# Fitting a nanobody around a phenylalanine

A phenylalanine sits on a strand of our target, where all three binding loops of a nanobody reach it. The target is a cyclic nucleotide-binding domain-containing protein from Desulfovibrionales.

Here is its sequence: MREIPFDLSDKDILERLKNVPAFDNLPESHIRAVMKAASVCRYEAGETLINQGDCDNRVFFLIFGKLSILVADKQVGQLQRLGDVFGEMGIIDGSPRSATIKADRASLVISLDDTAIGSLGETSKIFVQAVMYRVFAEVLAIRLREANQKITSLQNELDKLKK

And here is the starting nanobody: QVQLQESGGGLVQAGGSLRLSCAASGTTFSGNPSGWYRQAPGKERELVASILFSSFTEYADSVKGRFTISRDNAKNTVYLQMNSLKPEDTAVYYCAVQDLSNRDFERALIYWGQGTQVTVSS

Modelled complex:
């Protein structure tokens, strides 16, 4: 893993964030507040971002690349879309990591650390947290709809097999 | 309609330098992964260099330290500075951009230029 220098004059990073679905309705000032608390990290193919079972309060946003989700060393999913979020449960309720996240190719993520958020002034902290929880709610709603669609599809296939 | 136009290729002696340019219309390089590929006769097309941001670039091992990719977003142009050229760098060089408007990196379309010949004589 290599941390990319965080340069506020780098318009390409900000423009990328504006295209994240969860951020596309936010004022630029809200996005800039999140970036003050964030780090930008590069991972090479084969590197691990999160180990299952770790206690870790970082949340990540995929900016480019492809990541595998592994539970007990078995791949159960992947992240390959701009703005895919992971690690959110560590911020929400402090849960240990439920999966290992591994880079399939060179990948770029934005990382938010609970410690970095805690170092902000109280007004800025509350604002950043409000933005993050809105983002988490939108992502979790999308995942719930996708999971429900998959459950329906699998149930239909099971019904065909049980004739 | 997306169009990519490469320029700057040619014949150069070993140890020399060339600078390739690629101008785009119908899409933007800003916010999209872009780069340069090359194909020598009888070989598969290979990545030479890619850029997403000024701080997020990738190079083939064979060109590291010799080639530098850069981008000018105002001119909608990507560049490849090629120094210390070797005969094995001889190939057709293609500009490419991955249009991420659908936000899925595995399904995004890749647009290619027509290519520019680079020939390095010994």
């Amino acid at each position: 893993m290599r941390e990319i220098p965080f340069d506020l004059s780098d318009k390409d990073i900000l423009e990328r964030l504006k295209n994240v679905p969860a951020f596309d309705n936010l004022p630029e000032s809200h996005i800039r507040a999140v970036m003050k608390a964030a780090s930008v990290c590069r991972y090479e193919a084969g590197e691990t971002l999160i180990n299952q079972g770790d206690c870790d309060n970082r949340v990540f946003f995929l900016i480019f690349g492809k990541l595998s989700i592994l539970v007990a060393d078995k791949q159960v999913g992947q992240l390959q879309r701009l703005g895919d979020v992971f690690g959110e449960m560590g911020i929400i309720d402090g849960s240990p990591r439920s999966a290992t996240i591994k880079a399939d190719r060179a990948s770029l993520v934005i990382s938010l650390d609970d410690t970095a958020i805690g170092s902000l002034g109280e007004t800025s902290k509350i604002f950043v947290q409000a933005v993050m929880y809105r983002v988490f709610a939108e992502v979790l709603a999308i995942r719930l709809r996708e999971a429900n669609q998959k459950i329906t599809s699998l149930q239909n296939e099971l019904d065909k097999l049980k004739k | 309609q997306v169009q990519l136009q490469e320029s700057g290729g040619g014949l150069v002696q070993a140890g020399g330098s060339l600078r390739l340019s690629c101008a785009a219309s119908g899409t933007t390089f800003s916010g999209n992964p872009s780069g340069w590929y090359r194909q020598a006769p009888g070989k598969e097309r290979e990545l030479v260099a890619s850029i997403l941001f000024s701080s997020f670039t990738e190079y083939a091992d064979s060109v590291k330290g010799r080639f530098t990719i850069s981008r000018d977003n105002a001119k909608n142009t990507v560049y490849l500075q090629m120094n210390s050229l070797k005969p094995e760098d001889t190939a057709v060089y293609y500009c490419a951009v991955q249009d991420l408007s659908n936000r899925d990196f595995e399904r995004a379309l890749i647009y290619w230029g027509q290519g520019t010949q680079v020939t390095v004589s010994s």

Every structure and change in binding we discuss is a computational prediction, not a laboratory observation. Numbering runs sequentially along each chain, with no antibody scheme.

That phenylalanine is the target's Phe64. The nanobody meets it with Pro33 from CDR1, Leu52 and Phe56 from CDR2, and Phe105 from CDR3. All mutations are in the nanobody, and each variant is built on and compared with the best so far, our working design.

## 1. Positions 31 and 105

We begin with alanine in place of Gly31 and leucine in place of Phe105, and the variant scores below the starting design. Gly31 only grazes the target, whereas Phe105 nestles against target residues 62 to 65 and 80 to 82. Losing that ring is the likelier cause, but the mutations come together and the variant cannot be placed reliably.

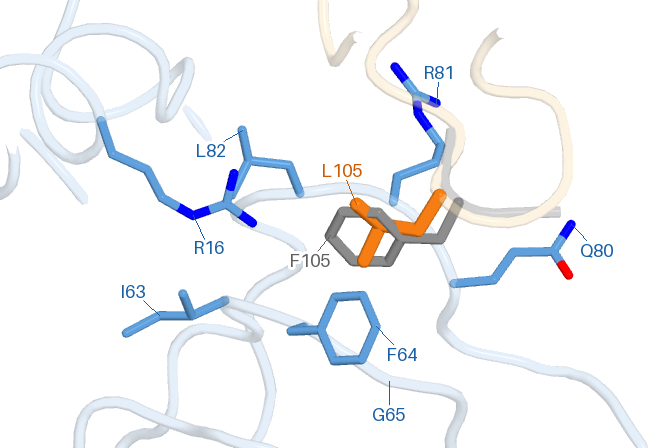
Leucine in place of Phe105 near the target's Ile63, Phe64 and Leu82, with the old side chain gray, the new one orange and target residues blue. Here and below, any dashes link polar atoms that lie close in one sampled model; the description keeps to bonds found in a majority of the models.

## 2. Position 55

Aspartate in place of Ser55 scores below the working design. The serine just brushes the target's Ile4, and the aspartate's position is uncertain. Repulsion from the target's nearby Asp10 is one possible reason.

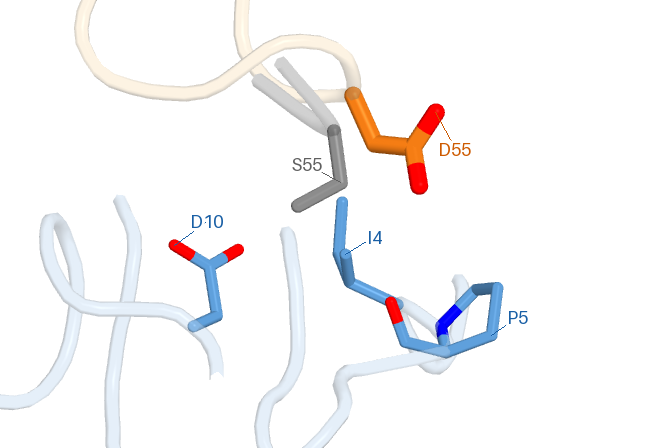
Aspartate in place of Ser55, with the target's Ile4, Pro5 and Asp10.

## 3. Position 110

With phenylalanine in place of Ile110, the variant scores about level with the working design. Neither side chain keeps a steady hold on the target. A salt bridge appears elsewhere, between the nanobody's Glu106 and the target's Lys66, without evident benefit. We keep isoleucine.

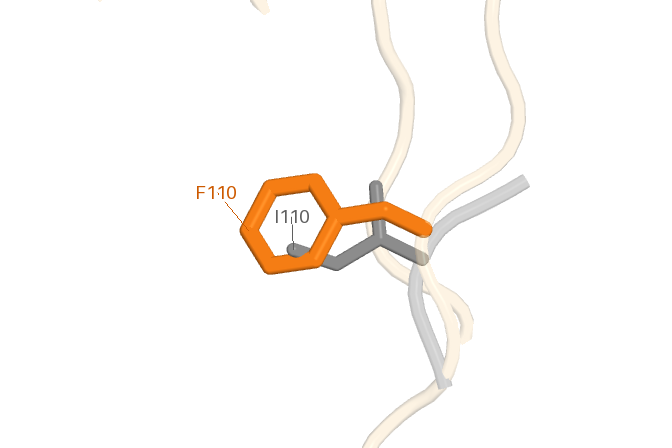
Phenylalanine in place of Ile110, with no target residue close enough to draw.

## 4. Positions 33 and 53

Now take tyrosine in place of Pro33 and glycine in place of Phe53. This variant scores above the working design and replaces it. Tyr33 preserves the contact with the target's Phe64 and adds a hydrogen bond to its Arg105. Gly53 trades the ring's packing against the target's Asp12, Ile13, Arg16 and Leu108 for a backbone hydrogen bond to Asp12.

Elsewhere in the nanobody, Ser54 gains a hydrogen bond to target Asp10, Leu100 reaches Phe64, and Glu106 pairs with target Lys66, while Asn73 loses its bond to Asp12. We cannot credit either mutation alone.

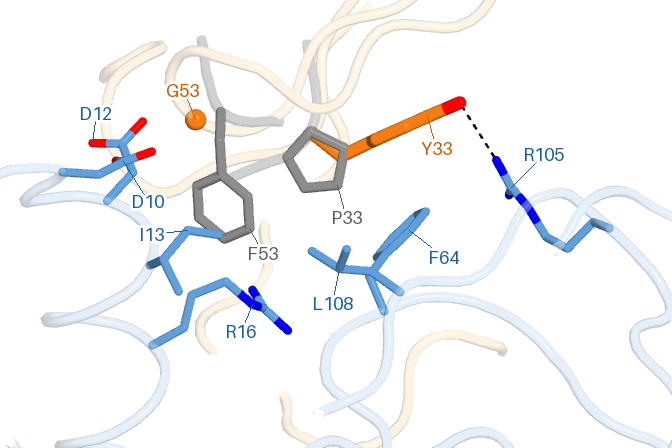
Tyrosine in place of Pro33 and glycine in place of Phe53, with the target's Asp12, Phe64 and Arg105.

## 5. Positions 54 and 106

Arginine in place of Ser54, together with aspartate in place of Glu106, scores below the working design. Arg54 keeps the backbone bond to the target's Asp10 and gains a salt bridge to its Asp7, but loses serine's other hydrogen bond to Asp10. Aspartate, like glutamate, touches the target's Lys66 and Gln80. A new salt bridge, then, guarantees nothing.

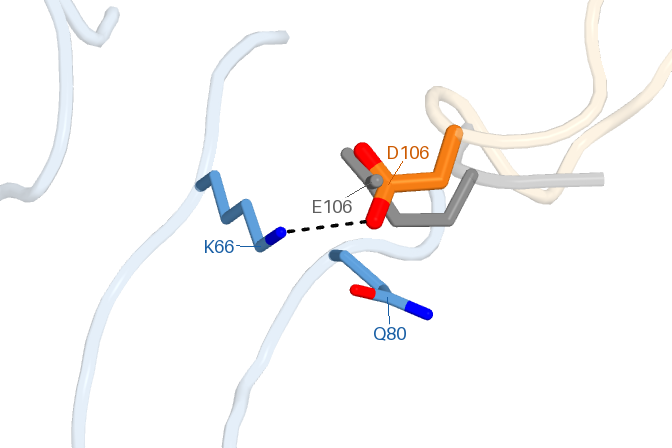
Aspartate in place of Glu106, beside the target's Lys66 and Gln80.

## 6. Position 33

Put arginine in place of Tyr33, and the variant scores above the working design, so we carry it forward. Arginine still lies against the target's Phe64, but the hydrogen bond to its Arg105 gives way to neighboring positive charges. You would expect repulsion, and the contacts do not explain the gain.

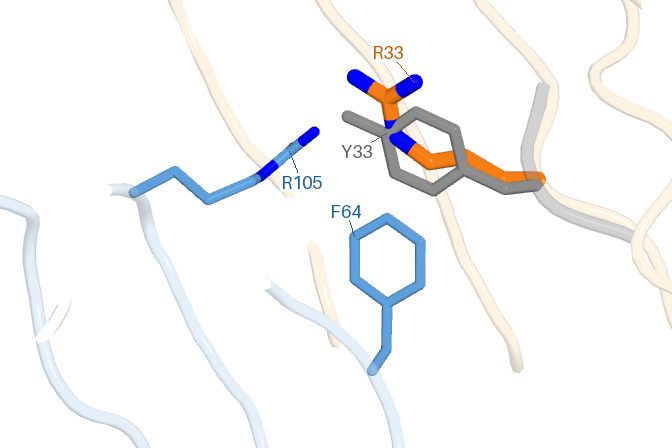
Arginine in place of Tyr33, with the target's Phe64 and Arg105.

## 7. Position 57

Glycine in place of Thr57 scores below the working design. Both residues make a backbone hydrogen bond to the target's Arg42, so the contacts offer no answer. Perhaps glycine makes this stretch of CDR2 too flexible.

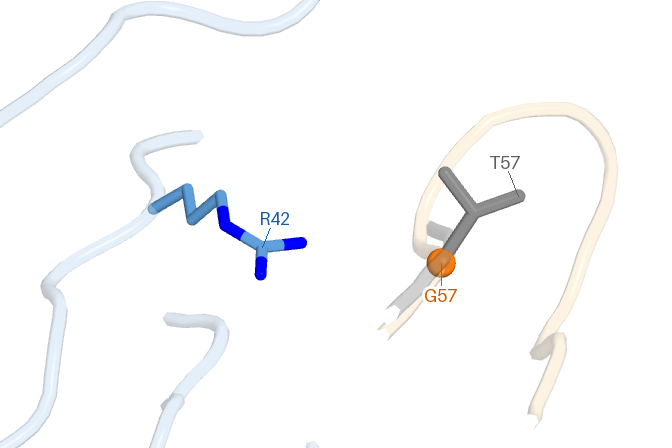
Glycine in place of Thr57, next to the target's Arg42.

## 8. Positions 53 and 106

Next come isoleucine in place of Gly53 and aspartate in place of Glu106. Together they score above the working design, and both stay. Glycine by now only skims the target's Asp10 and Asp12, whereas isoleucine rests against the helix at Asp12 and Ile13. Asp106 retains the salt bridge to target Lys66. The nanobody also gives up hydrogen bonds from Ser54 to target Asp10 and from Asp104 to target Gln80.

Renewed packing at 53 plausibly drives the gain, since Asp106 also appears in variant 5, but neither mutation is tested alone.

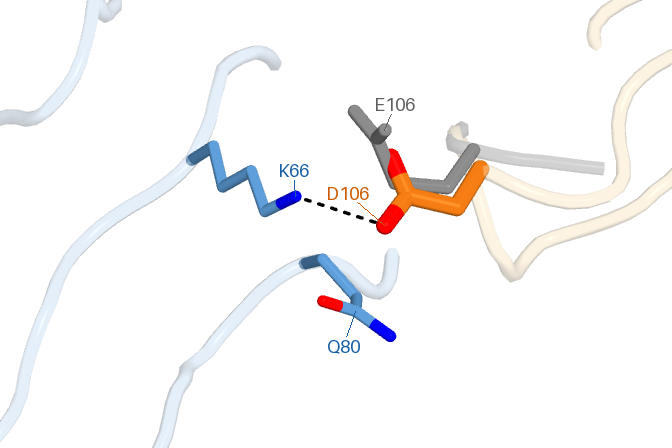
Aspartate in place of Glu106, with the target's Lys66 and Gln80.

## 9. Positions 52 and 55

With glutamate in place of Leu52 and arginine in place of Ser55, the variant scores far below the working design. Leu52 leans on the target's Phe64, while Ser55 hardly reaches its Ile4 and Pro5. No dependable arrangement emerges for the variant. A charge probably suits that aromatic surface poorly, though Arg55 may contribute.

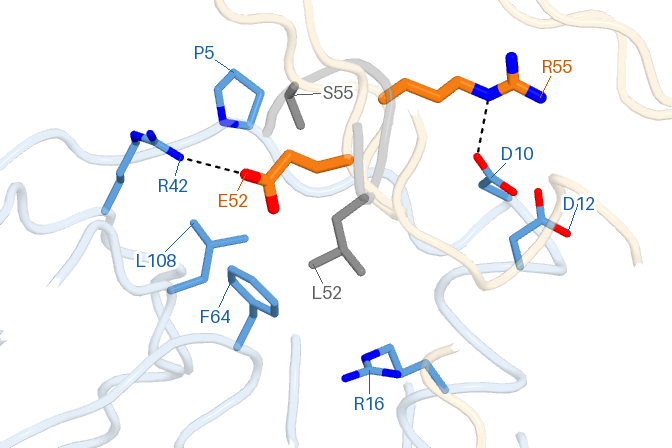
Glutamate in place of Leu52 and arginine in place of Ser55, with the target's Pro5, Arg16 and Phe64.

## 10. Positions 31 and 104

Serine in place of Gly31 and glutamate in place of Asp104 give a variant that scores far below the working design. Gly31 lies at the edge of the target's Asp12 and Arg16, and Asp104 sits against its Arg81. Both mutations add bulk, which might disturb the loops, but without a trustworthy structure the cause stays open.

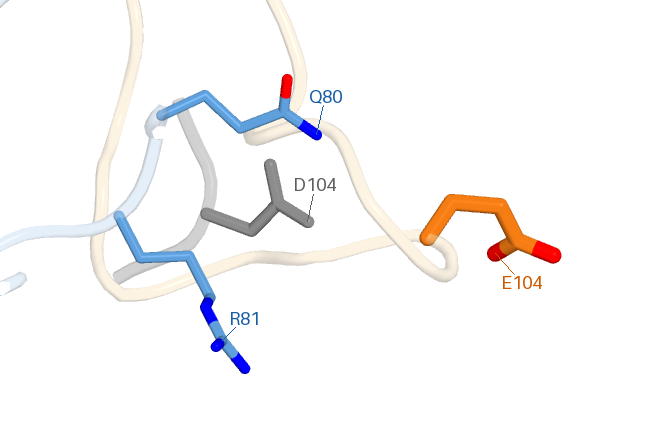
Glutamate in place of Asp104, overlaid on the earlier design's pose beside the target's Gln80 and Arg81.

## 11. Positions 56 and 57

Consider tyrosine in place of Phe56 and isoleucine in place of Thr57. The pair scores far below the working design. Phe56 fits among the target's Arg42, Phe64 and residues 106 to 108, while Thr57 makes its backbone bond to Arg42. The new residues cannot be located with confidence. There may be no room for a hydroxyl at 56, or threonine itself may matter, as variant 7 suggests.

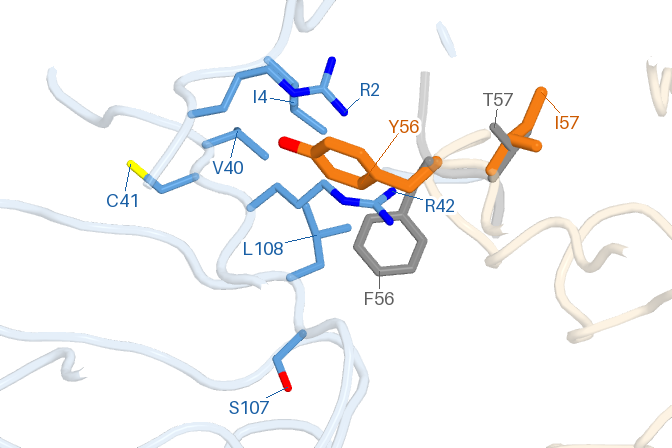
Tyrosine in place of Phe56 and isoleucine in place of Thr57, overlaid on the earlier pose near the target's Arg42, Ser107 and Leu108.

## 12. Position 98

Leucine in place of Gln98 scores far below the working design. Glutamine makes only glancing contact with the target's Phe64, and the variant has no reliable placement. So faint a contact cannot explain the drop; Gln98 may instead support the shape of CDR3.

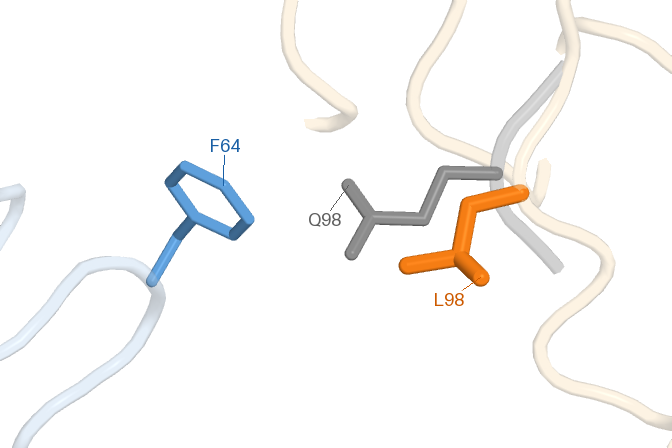
Leucine in place of Gln98, overlaid on the earlier pose near the target's Phe64.

## 13. Positions 53 and 105

Here we have tyrosine in place of Ile53 and threonine in place of Phe105, scoring far below the working design. Tyr53 keeps isoleucine's contacts, extends to the target's Ile63 and Leu108, and hydrogen-bonds to its Arg16. Thr105 still touches target Phe64 and bonds to the backbone of target Gln80, but lets go of Leu62, Ile63, Arg81 and Leu82. That lost packing probably outweighs anything tyrosine adds.

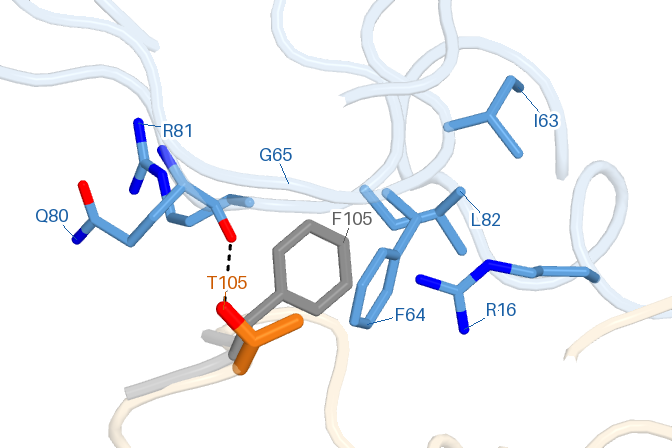
Threonine in place of Phe105, with the target's Ile63, Phe64, Gln80 and Leu82.

## 14. Positions 52 and 103

Combine isoleucine in place of Leu52 with histidine in place of Arg103, and the result scores far below the working design. Position 52 still meets the target's Phe64. Histidine preserves arginine's bonds to the target backbone at Asn19 and Leu82, but loses the salt bridge to Asp24 and the packing against Leu82. Those losses are plausible causes, although the nanobody's Glu58 and Asp106 also shed contacts.

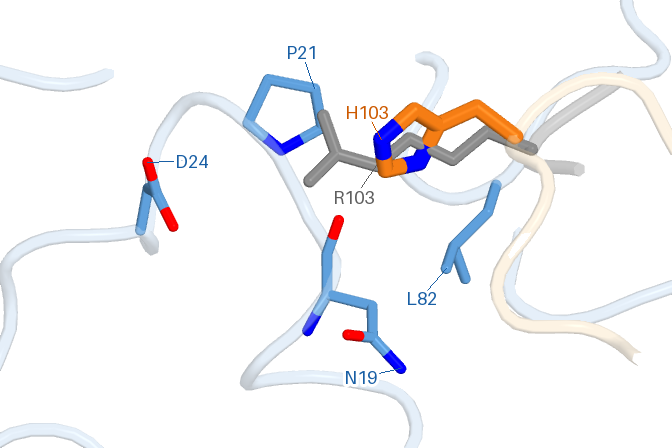
Histidine in place of Arg103, with the target's Asn19, Pro21, Asp24 and Leu82.

## 15. Position 30

Lysine in place of Ser30 scores roughly even with the working design, so serine stays. Its hydrogen bond to the target's Asp12 dwindles to a light touch with lysine, and the nanobody's Arg103 comes near the like-charged target Arg81. That hydrogen bond appears dispensable.

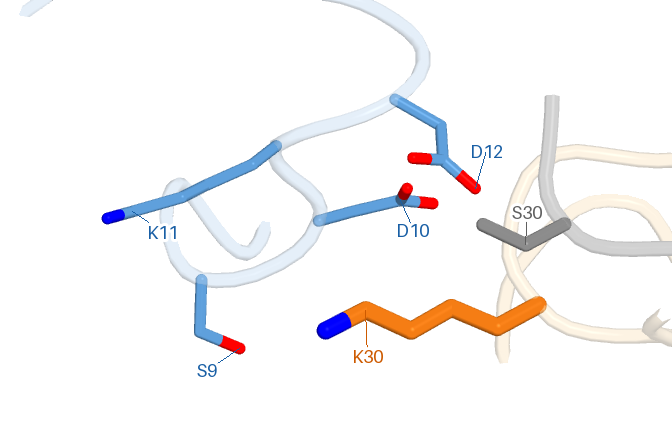
Lysine in place of Ser30, beside target residues Ser9 through Asp12.

## 16. Positions 103 and 105

With leucine in place of Arg103 and tyrosine in place of Phe105, the variant scores far below the working design. Leucine still touches the target's Pro21 and Leu82 but loses the polar links to Asn19 and Asp24. Tyrosine gains hydrogen bonds to the target's Arg16 and Ile63, while losing contact with Leu62 and Arg81 and the backbone pairing with Gln80. Its hydroxyl may displace the ring, though either mutation could be responsible.

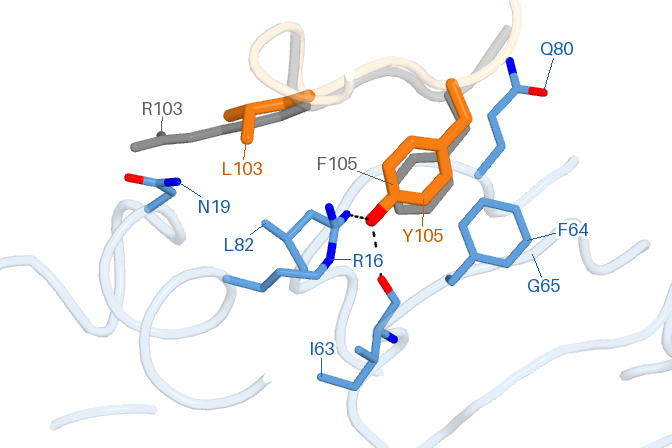
Leucine in place of Arg103 and tyrosine in place of Phe105, with the target's Arg16, Asn19, Ile63 and Leu82.

## What this target asks of a binder

The best design overall is variant 8: QVQLQESGGGLVQAGGSLRLSCAASGTTFSGNRSGWYRQAPGKERELVASILISSFTEYADSVKGRFTISRDNAKNTVYLQMNSLKPEDTAVYYCAVQDLSNRDFDRALIYWGQGTQVTVSS

It carries arginine in place of Pro33, isoleucine in place of Phe53 and aspartate in place of Glu106. It scores far above the start, and its interface is predicted with moderate confidence.

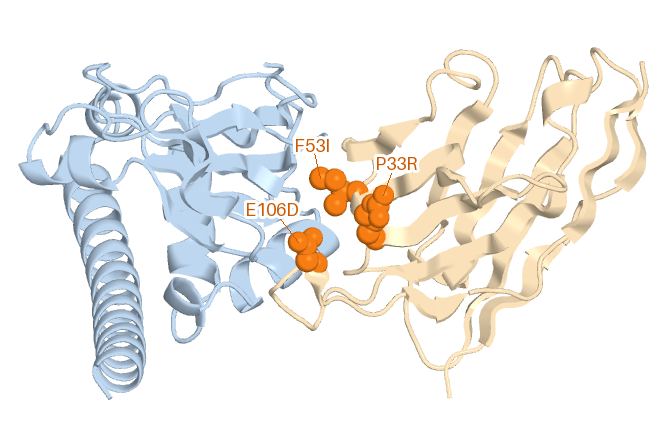
The final complex, with the target pale blue, the nanobody pale orange and side chains that differ from the start as orange spheres.

The predictions favor surrounding the target's Phe64 with nonpolar side chains: phenylalanines at nanobody positions 56 and 105, and leucines at 52 and 100. Beside them, arginine at 33 is preferred to tyrosine, for reasons the contacts leave unclear. Isoleucine at 53 appears to suit the target helix at Asp12 and Ile13.

Around that center, the favored design pairs charges: its Arg103 with target Asp24, Arg71 with target Asp12, Glu58 with target Arg105, and Asp106 with target Lys66. Backbone hydrogen bonds from nanobody positions 57, 103 and 105 tie the loops to the target.

As for what to avoid, single mutations argue against aspartate at 55, glycine at 57 and especially leucine at 98. Paired mutations, where blame is less certain, caution against replacing the nanobody's Gly31, Leu52, Ser54, Phe56, Arg103, Asp104 or Phe105. In these predictions, extra polar contacts do not make up for disturbing the residues that already fit.